The starting design is a 79-residue minibinder that lays two helices and a trailing loop against a MarR family transcriptional regulator from Enterobacterales.

Target sequence: MVNNTELNILKLLASRNDVNWNWYNLDRAMSKRKMDGVGNVARLIRGLSEAGLVDIIPRTPAGMDHYQISEQGSRLLEELDHQDLIQTDLS

Starting design: SEEEAIFARKLPEIRRRHERIDRAFNAAIAALRAAPPTPEVRANLAEALRMKRQMERDLRGKLELGNPDYYAPDDEDDD

Structure prediction before any mutation:
Amino acid sequence: MVNNTELNILKLLASRNDVNWNWYNLDRAMSKRKMDGVGNVARLIRGLSEAGLVDIIPRTPAGMDHYQISEQGSRLLEELDHQDLIQTDLS
Amino acid sequence: SEEEAIFARKLPEIRRRHERIDRAFNAAIAALRAAPPTPEVRANLAEALRMKRQMERDLRGKLELGNPDYYAPDDEDDD
């Protein structure tokens, strides 16, 4: 079960699969869209990863971790989109 | 103005966040500079430097305009 902020983050990650998302550019994209959770990206991504909805991909041997929606996260979005009750587009 | 007052109240948080961000970039950059210079290391270093430059432009614009929601135009790599 995800809250609206987490759901919007999942949607953002899924919407731009050509982006190597990291903590900075994700926070930046969230701020530009006026999303809740700006400044808390590391915490929110960690929670989504622990729930199995986001993959955190370390850079070898070092670098900024990348984030991508997991297969489970994608299935969640497909389920919610099927329901046509997702509030992010209706507010 | 109300916008100036809002920015003034947010400025300490912006500065604290910038300090954390700067330390995180510098730590990542230092680790990459210490690693063997493989193509992967060079690509990861270029990414970190690009993101740090973007952050610096964003911060400079926020300060100059007094707008905590300002973000500079994206850096585009010419391939």

On the binder's first helix, Ile21 and Phe25 cover target Trp23 and Tyr24, while Leu32 meets the target loop at Ala62 and Gly63. The second helix runs from Asn44, beside target Arg59, to Asp58, which pairs with target Arg28. The binder's loop rests Tyr71 against target Arg28, Ser31 and Lys32. All structures and binding effects here are computed predictions, not experimental findings.

## Mutant 1

How would L32V+N44Q change the interaction with the target?

Result: It is predicted to weaken it greatly. Binder Leu32 and Asn44 normally hold the target loop, Asn44 through hydrogen bonds to the Thr60 and Ala62 backbone. The mutant cannot be placed reliably, so its contacts are unknown.

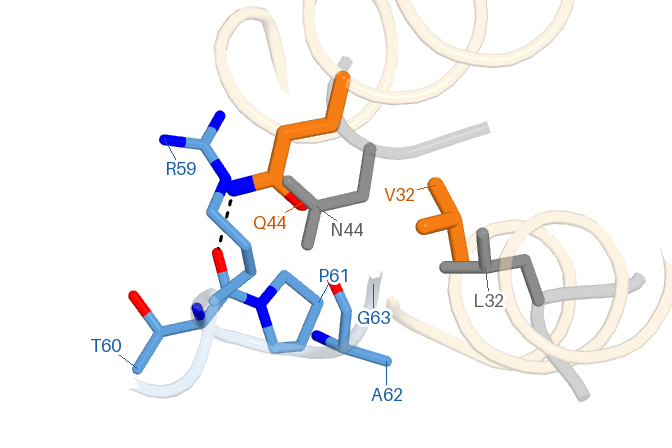
L32V+N44Q, with old side chains in gray, new ones in orange and target Arg59 through Gly63 in blue. Throughout, dashed lines are the polar contacts of just the one model drawn; some don't hold up in repeat predictions, and the text doesn't count them.

## Mutant 2

Is the effect of R17I+Y71T on affinity positive, negative, or null?

Result: Negative, by prediction. Binder Thr71 loses the tyrosine's packing and its hydrogen bond to target Ser31, probably for lack of reach. Ile17 gives up only glancing contacts, though either mutation could contribute.

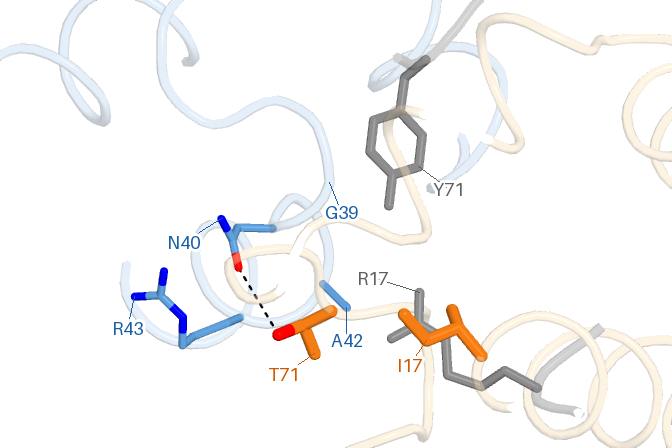
R17I+Y71T, with the old binder overlaid on the new pose, and target Gly39, Asn40, Ala42 and Arg43.

## Mutant 3

What is the expected binding outcome of E40L?

Result: Probably diminished binding. Glutamate and leucine both merely graze target Thr60, so the contacts do not explain the drop.

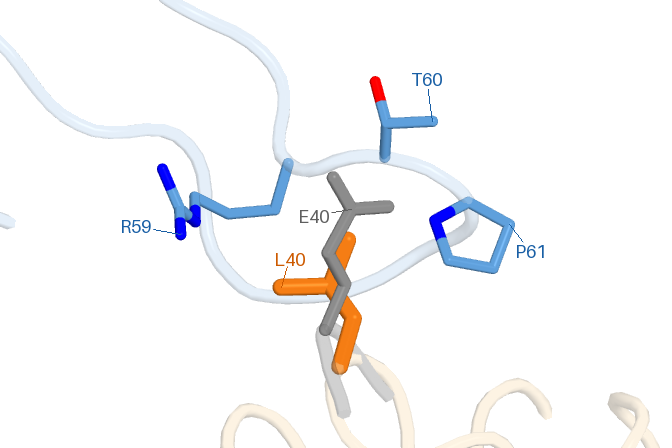
E40L beside target Arg59, Thr60 and Pro61.

## Mutant 4

Is binding to the target preserved in the E40Y mutant?

Result: No, predicted binding is reduced. Binder Tyr40 gains packing against target Arg59, which leaves the decline unexplained.

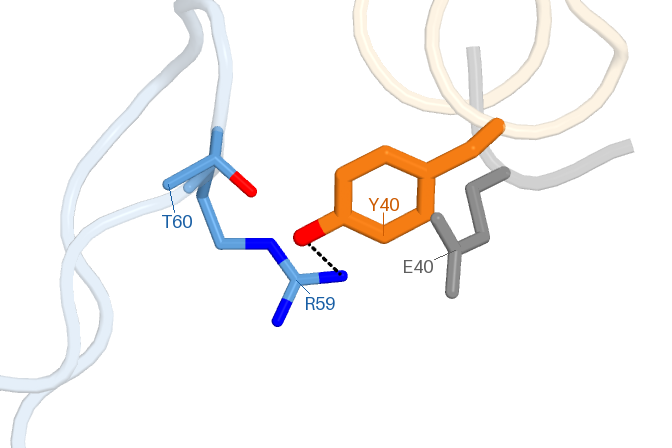
E40Y beside target Arg59 and Thr60.

## Mutant 5

How would Q54R+Y71E change the interaction?

Result: It is expected to weaken it. Binder Arg54 loses glutamine's contact with target Tyr24 and brings a positive charge near target Arg28, plausibly repelling it. Binder Glu71 gains a salt bridge to that arginine but lets go of target Ser31.

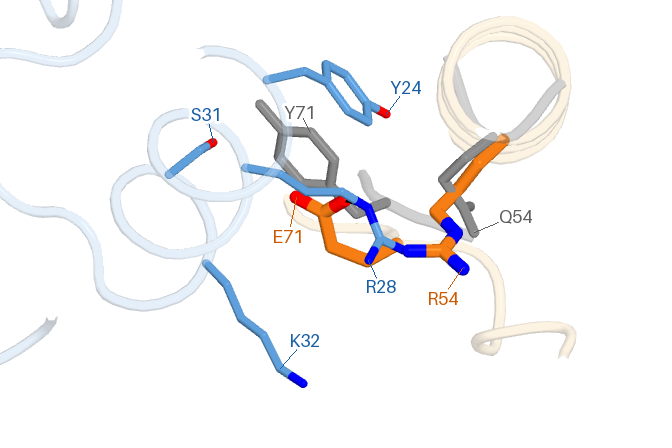
Q54R+Y71E with target Tyr24, Arg28, Ser31 and Lys32.

## Mutant 6

Is the effect of A31V+D58N on affinity positive, negative, or null?

Result: Strongly negative in the model. Neutral Asn58 keeps the hydrogen bond to target Tyr24 but cannot form the salt bridge to Arg28. Binder Val31 adds packing on target Pro61 and Ala62, while binder Phe25 loses target Trp23 and Tyr24, suggesting a shifted helix.

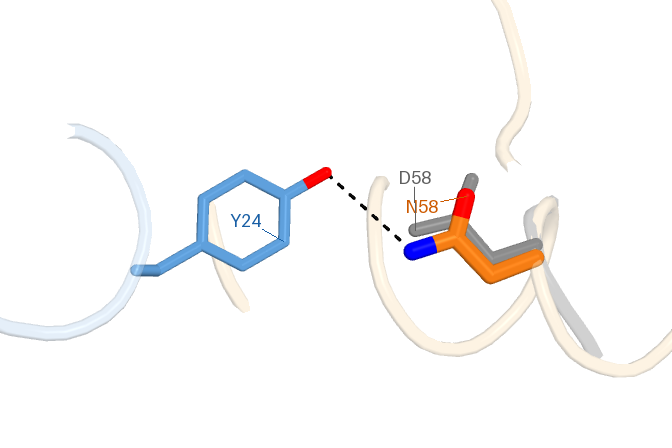
D58N near target Tyr24, with the old binder overlaid on the new pose.

## Mutant 7

What is the expected binding outcome of D74W?

Result: Probably unchanged binding. The binder's loop trades a salt bridge with target Arg28 for packing against target Asn25, perhaps an even exchange. The mutation is not kept.

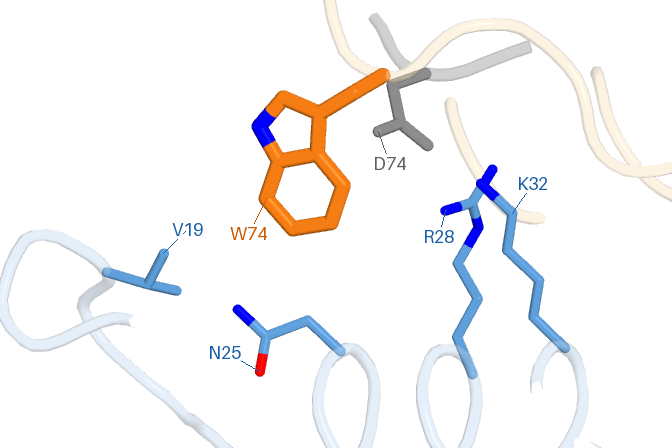
D74W with target Val19, Asn25, Arg28 and Lys32.

## Mutant 8

Is binding preserved with F25W+E47R?

Result: No, it is predicted to fall sharply. No dependable bound arrangement emerges. Tryptophan may crowd the phenylalanine's site among target Trp23, Tyr24 and Met64, and arginine may disrupt glutamate's hydrogen bond to target His66.

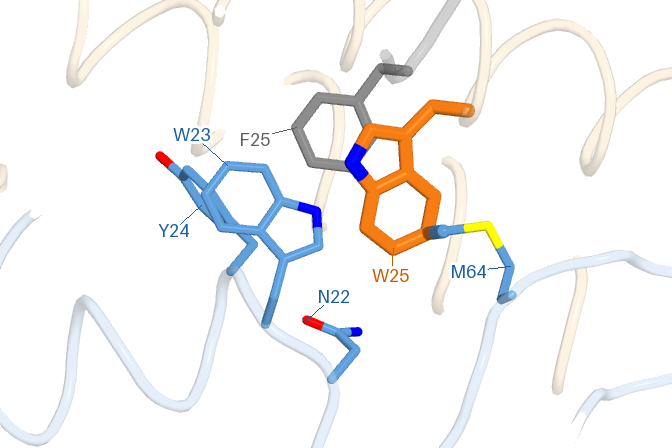
F25W with target Asn22, Trp23, Tyr24 and Met64.

## Mutant 9

How would L32F change the interaction?

Result: It would weaken it greatly, the model predicts. The ring lies against target Pro61 and Ala62, where leucine meets Ala62 and Gly63. Its bulk may unsettle neighbours: binder Val41 loses target Pro61, and binder Asn44 its bond to the Ala62 backbone.

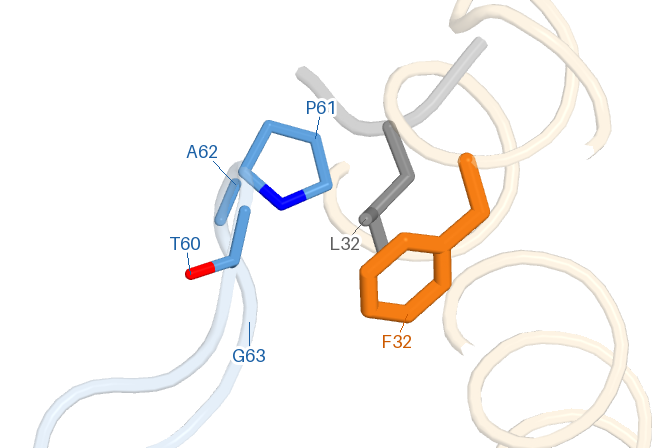
L32F beside target Thr60 through Gly63.

## Mutant 10

Is the effect of E47D on affinity positive, negative, or null?

Result: Negative, as computed. Aspartate keeps the charge but is one carbon shorter, and the hydrogen bond and packing with target His66 disappear. Reach appears to matter here.

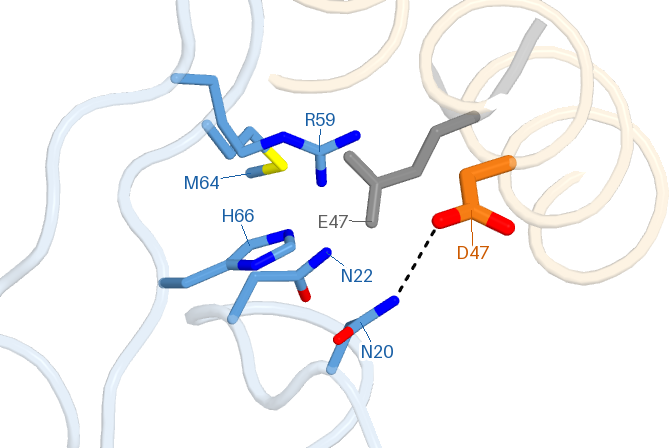
E47D with target Asn22, Arg59, Met64 and His66.

## Mutant 11

What is the expected binding outcome of E47Q+A72W?

Result: Probably much diminished binding. Binder Gln47 has glutamate's length without its charge and only brushes target His66, losing the hydrogen bond. Binder Trp72 keeps alanine's backbone bond to target Arg28, though its bulk could also carry a cost.

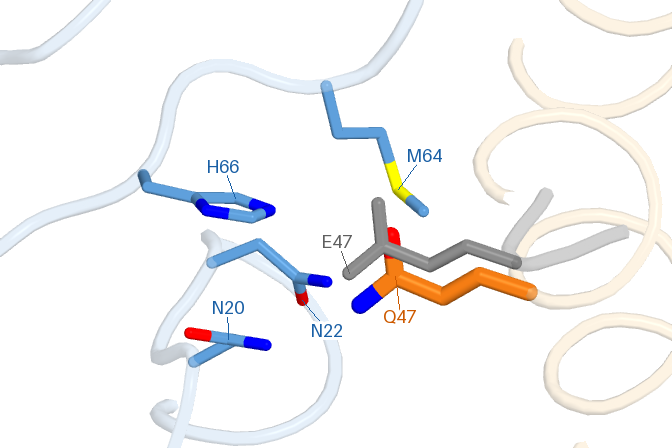
E47Q with target Asn20, Asn22, Met64 and His66.

## Mutant 12

Is binding preserved with A24F+N44Y?

Result: No, modelled binding is reduced. Binder Phe24 touches target Trp23, as alanine does. Binder Tyr44 stays against target Arg59 but forfeits asparagine's hydrogen bonds to the loop backbone, which may suit a short polar group better.

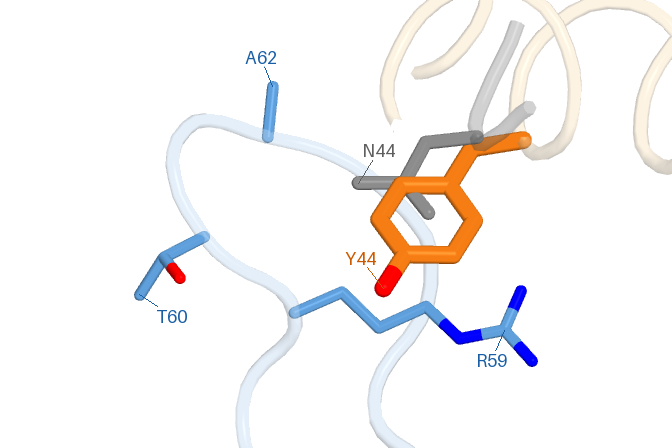
N44Y with target Arg59, Thr60 and Ala62.

## Mutant 13

How would I21S change the interaction?

Result: It is predicted to strengthen it, making this the best design so far. The smaller serine keeps contact with target Trp23 and loses Tyr24, so the contacts offer no clear reason for the gain.

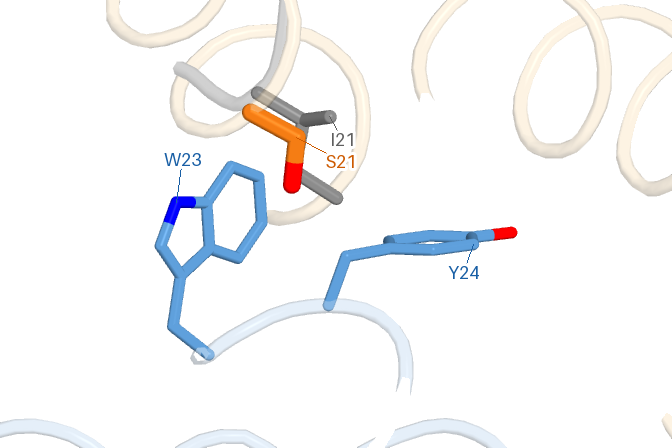
I21S beside target Trp23 and Tyr24.

## Mutant 14

Is the effect of S21V+D58Q on affinity positive, negative, or null?

Result: Strongly negative, by prediction. Valine, like serine, touches target Trp23. Binder Gln58 loses the bond to target Tyr24 and replaces the Arg28 salt bridge with a hydrogen bond, probably a poor substitute for paired charges.

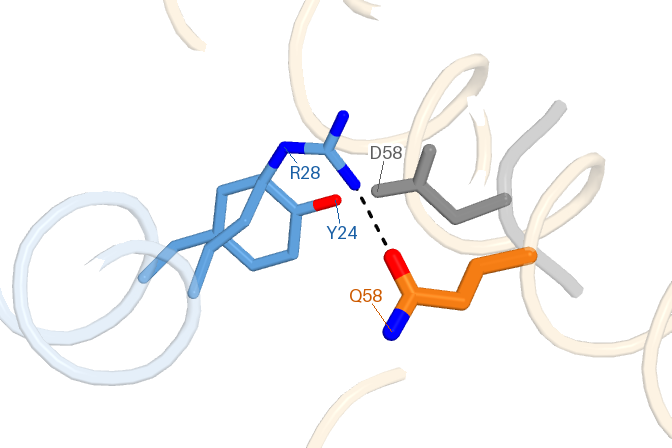
D58Q with target Tyr24 and Arg28.

## Mutant 15

What is the expected binding outcome of M51N+M55N?

Result: Probably improved binding, and both mutations are carried forward. The methionines offer only packing, against target Met64 and Tyr24. Binder Asn51 adds a hydrogen bond to target Asn22, as does binder Glu47, and Asn55 makes a backbone hydrogen bond with target Tyr24. This polar network may outweigh binder Asp58's lost bond to that tyrosine.

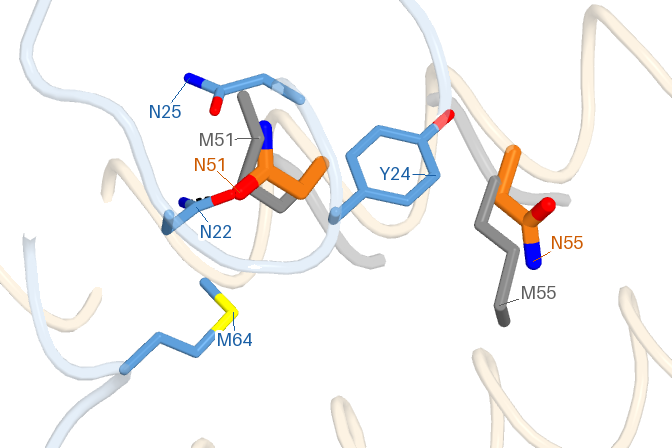
M51N+M55N with target Asn22, Tyr24, Asn25 and Met64.

## Mutant 16

Is binding preserved with S21I+N44D?

Result: Preserved and improved in the model, so this becomes the best design so far. Binder Ile21 regains target Tyr24. Asp44, similar in size to asparagine but charged, forms a salt bridge with target Arg59 and hydrogen bonds to target Thr60's side chain and backbone. That pairing plausibly helps, but N44D is not tested alone.

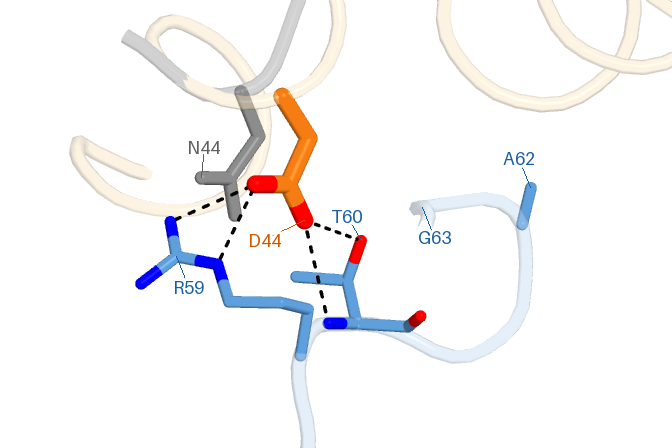
N44D with target Arg59, Thr60, Ala62 and Gly63.

## Mutant 17

How would D58K+A72Y change the interaction?

Result: It is expected to weaken it severely. Binder Lys58 puts a positive charge beside target Arg28, likely turning attraction into repulsion. Binder Tyr72 also loses alanine's backbone bond to that arginine.

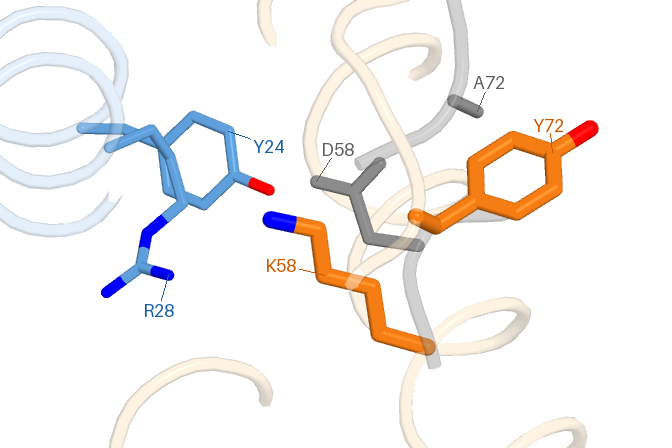
D58K+A72Y with target Tyr24 and Arg28.

## Mutant 18

Is the effect of L32V+D58N on affinity positive, negative, or null?

Result: Strongly negative, as computed. The binder's shorter Val32 no longer reaches target Ala62, and its Asn58 exchanges the salt bridge with target Arg28 for a hydrogen bond to Tyr24. Either loss could matter.

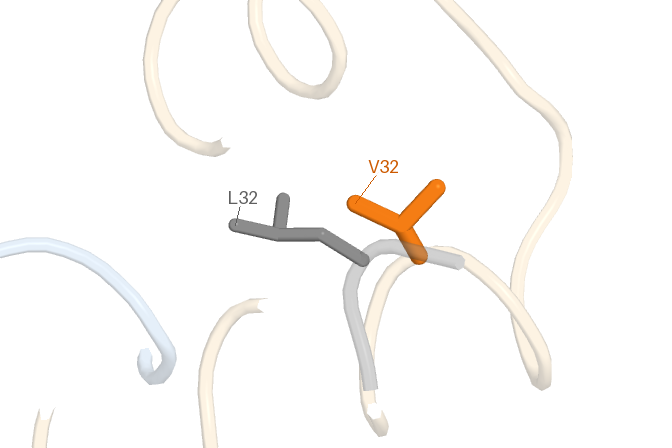
L32V, with the old binder overlaid on the new pose and no target residue near enough to draw.

## What the target wants

The best design overall is mutant 16: SEEEAIFARKLPEIRRRHERIDRAFNAAIAALRAAPPTPEVRADLAEALRNKRQNERDLRGKLELGNPDYYAPDDEDDD

It differs from the start by N44D+M51N+M55N and is predicted to bind far better, with a confidently modelled interface.

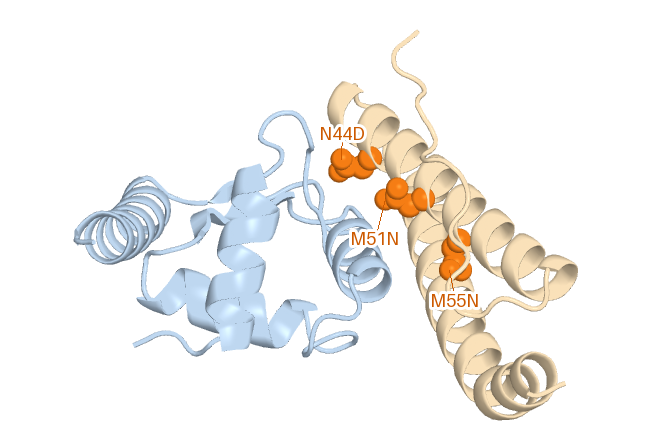
The final complex, with the target pale blue, the binder pale orange and side chains changed from the start as orange spheres.

The predictions favor short acidic side chains facing the target's arginines: binder Asp44 at Arg59 and binder Asp58 at Arg28. Between them, they favor binder Glu47, long enough to reach target His66, and the asparagine pair at 51 and 55, bonding with target Asn22 and Tyr24.

Packing comes from binder Phe25 on target Trp23, Tyr24 and Met64, binder Leu32 on target Ala62, and binder Tyr71 on target Arg28, Ser31 and Lys32. Binder position 21 accommodates serine or isoleucine, and 74 tolerates tryptophan.

In the binder, the predictions disfavor phenylalanine at 32, aspartate at 47, and leucine or tyrosine at 40. Evidence from paired mutations, which is less certain, also argues against removing the charge at 58, placing positive charge near target Arg28, shrinking 32 or 71, and enlarging 25 or 44.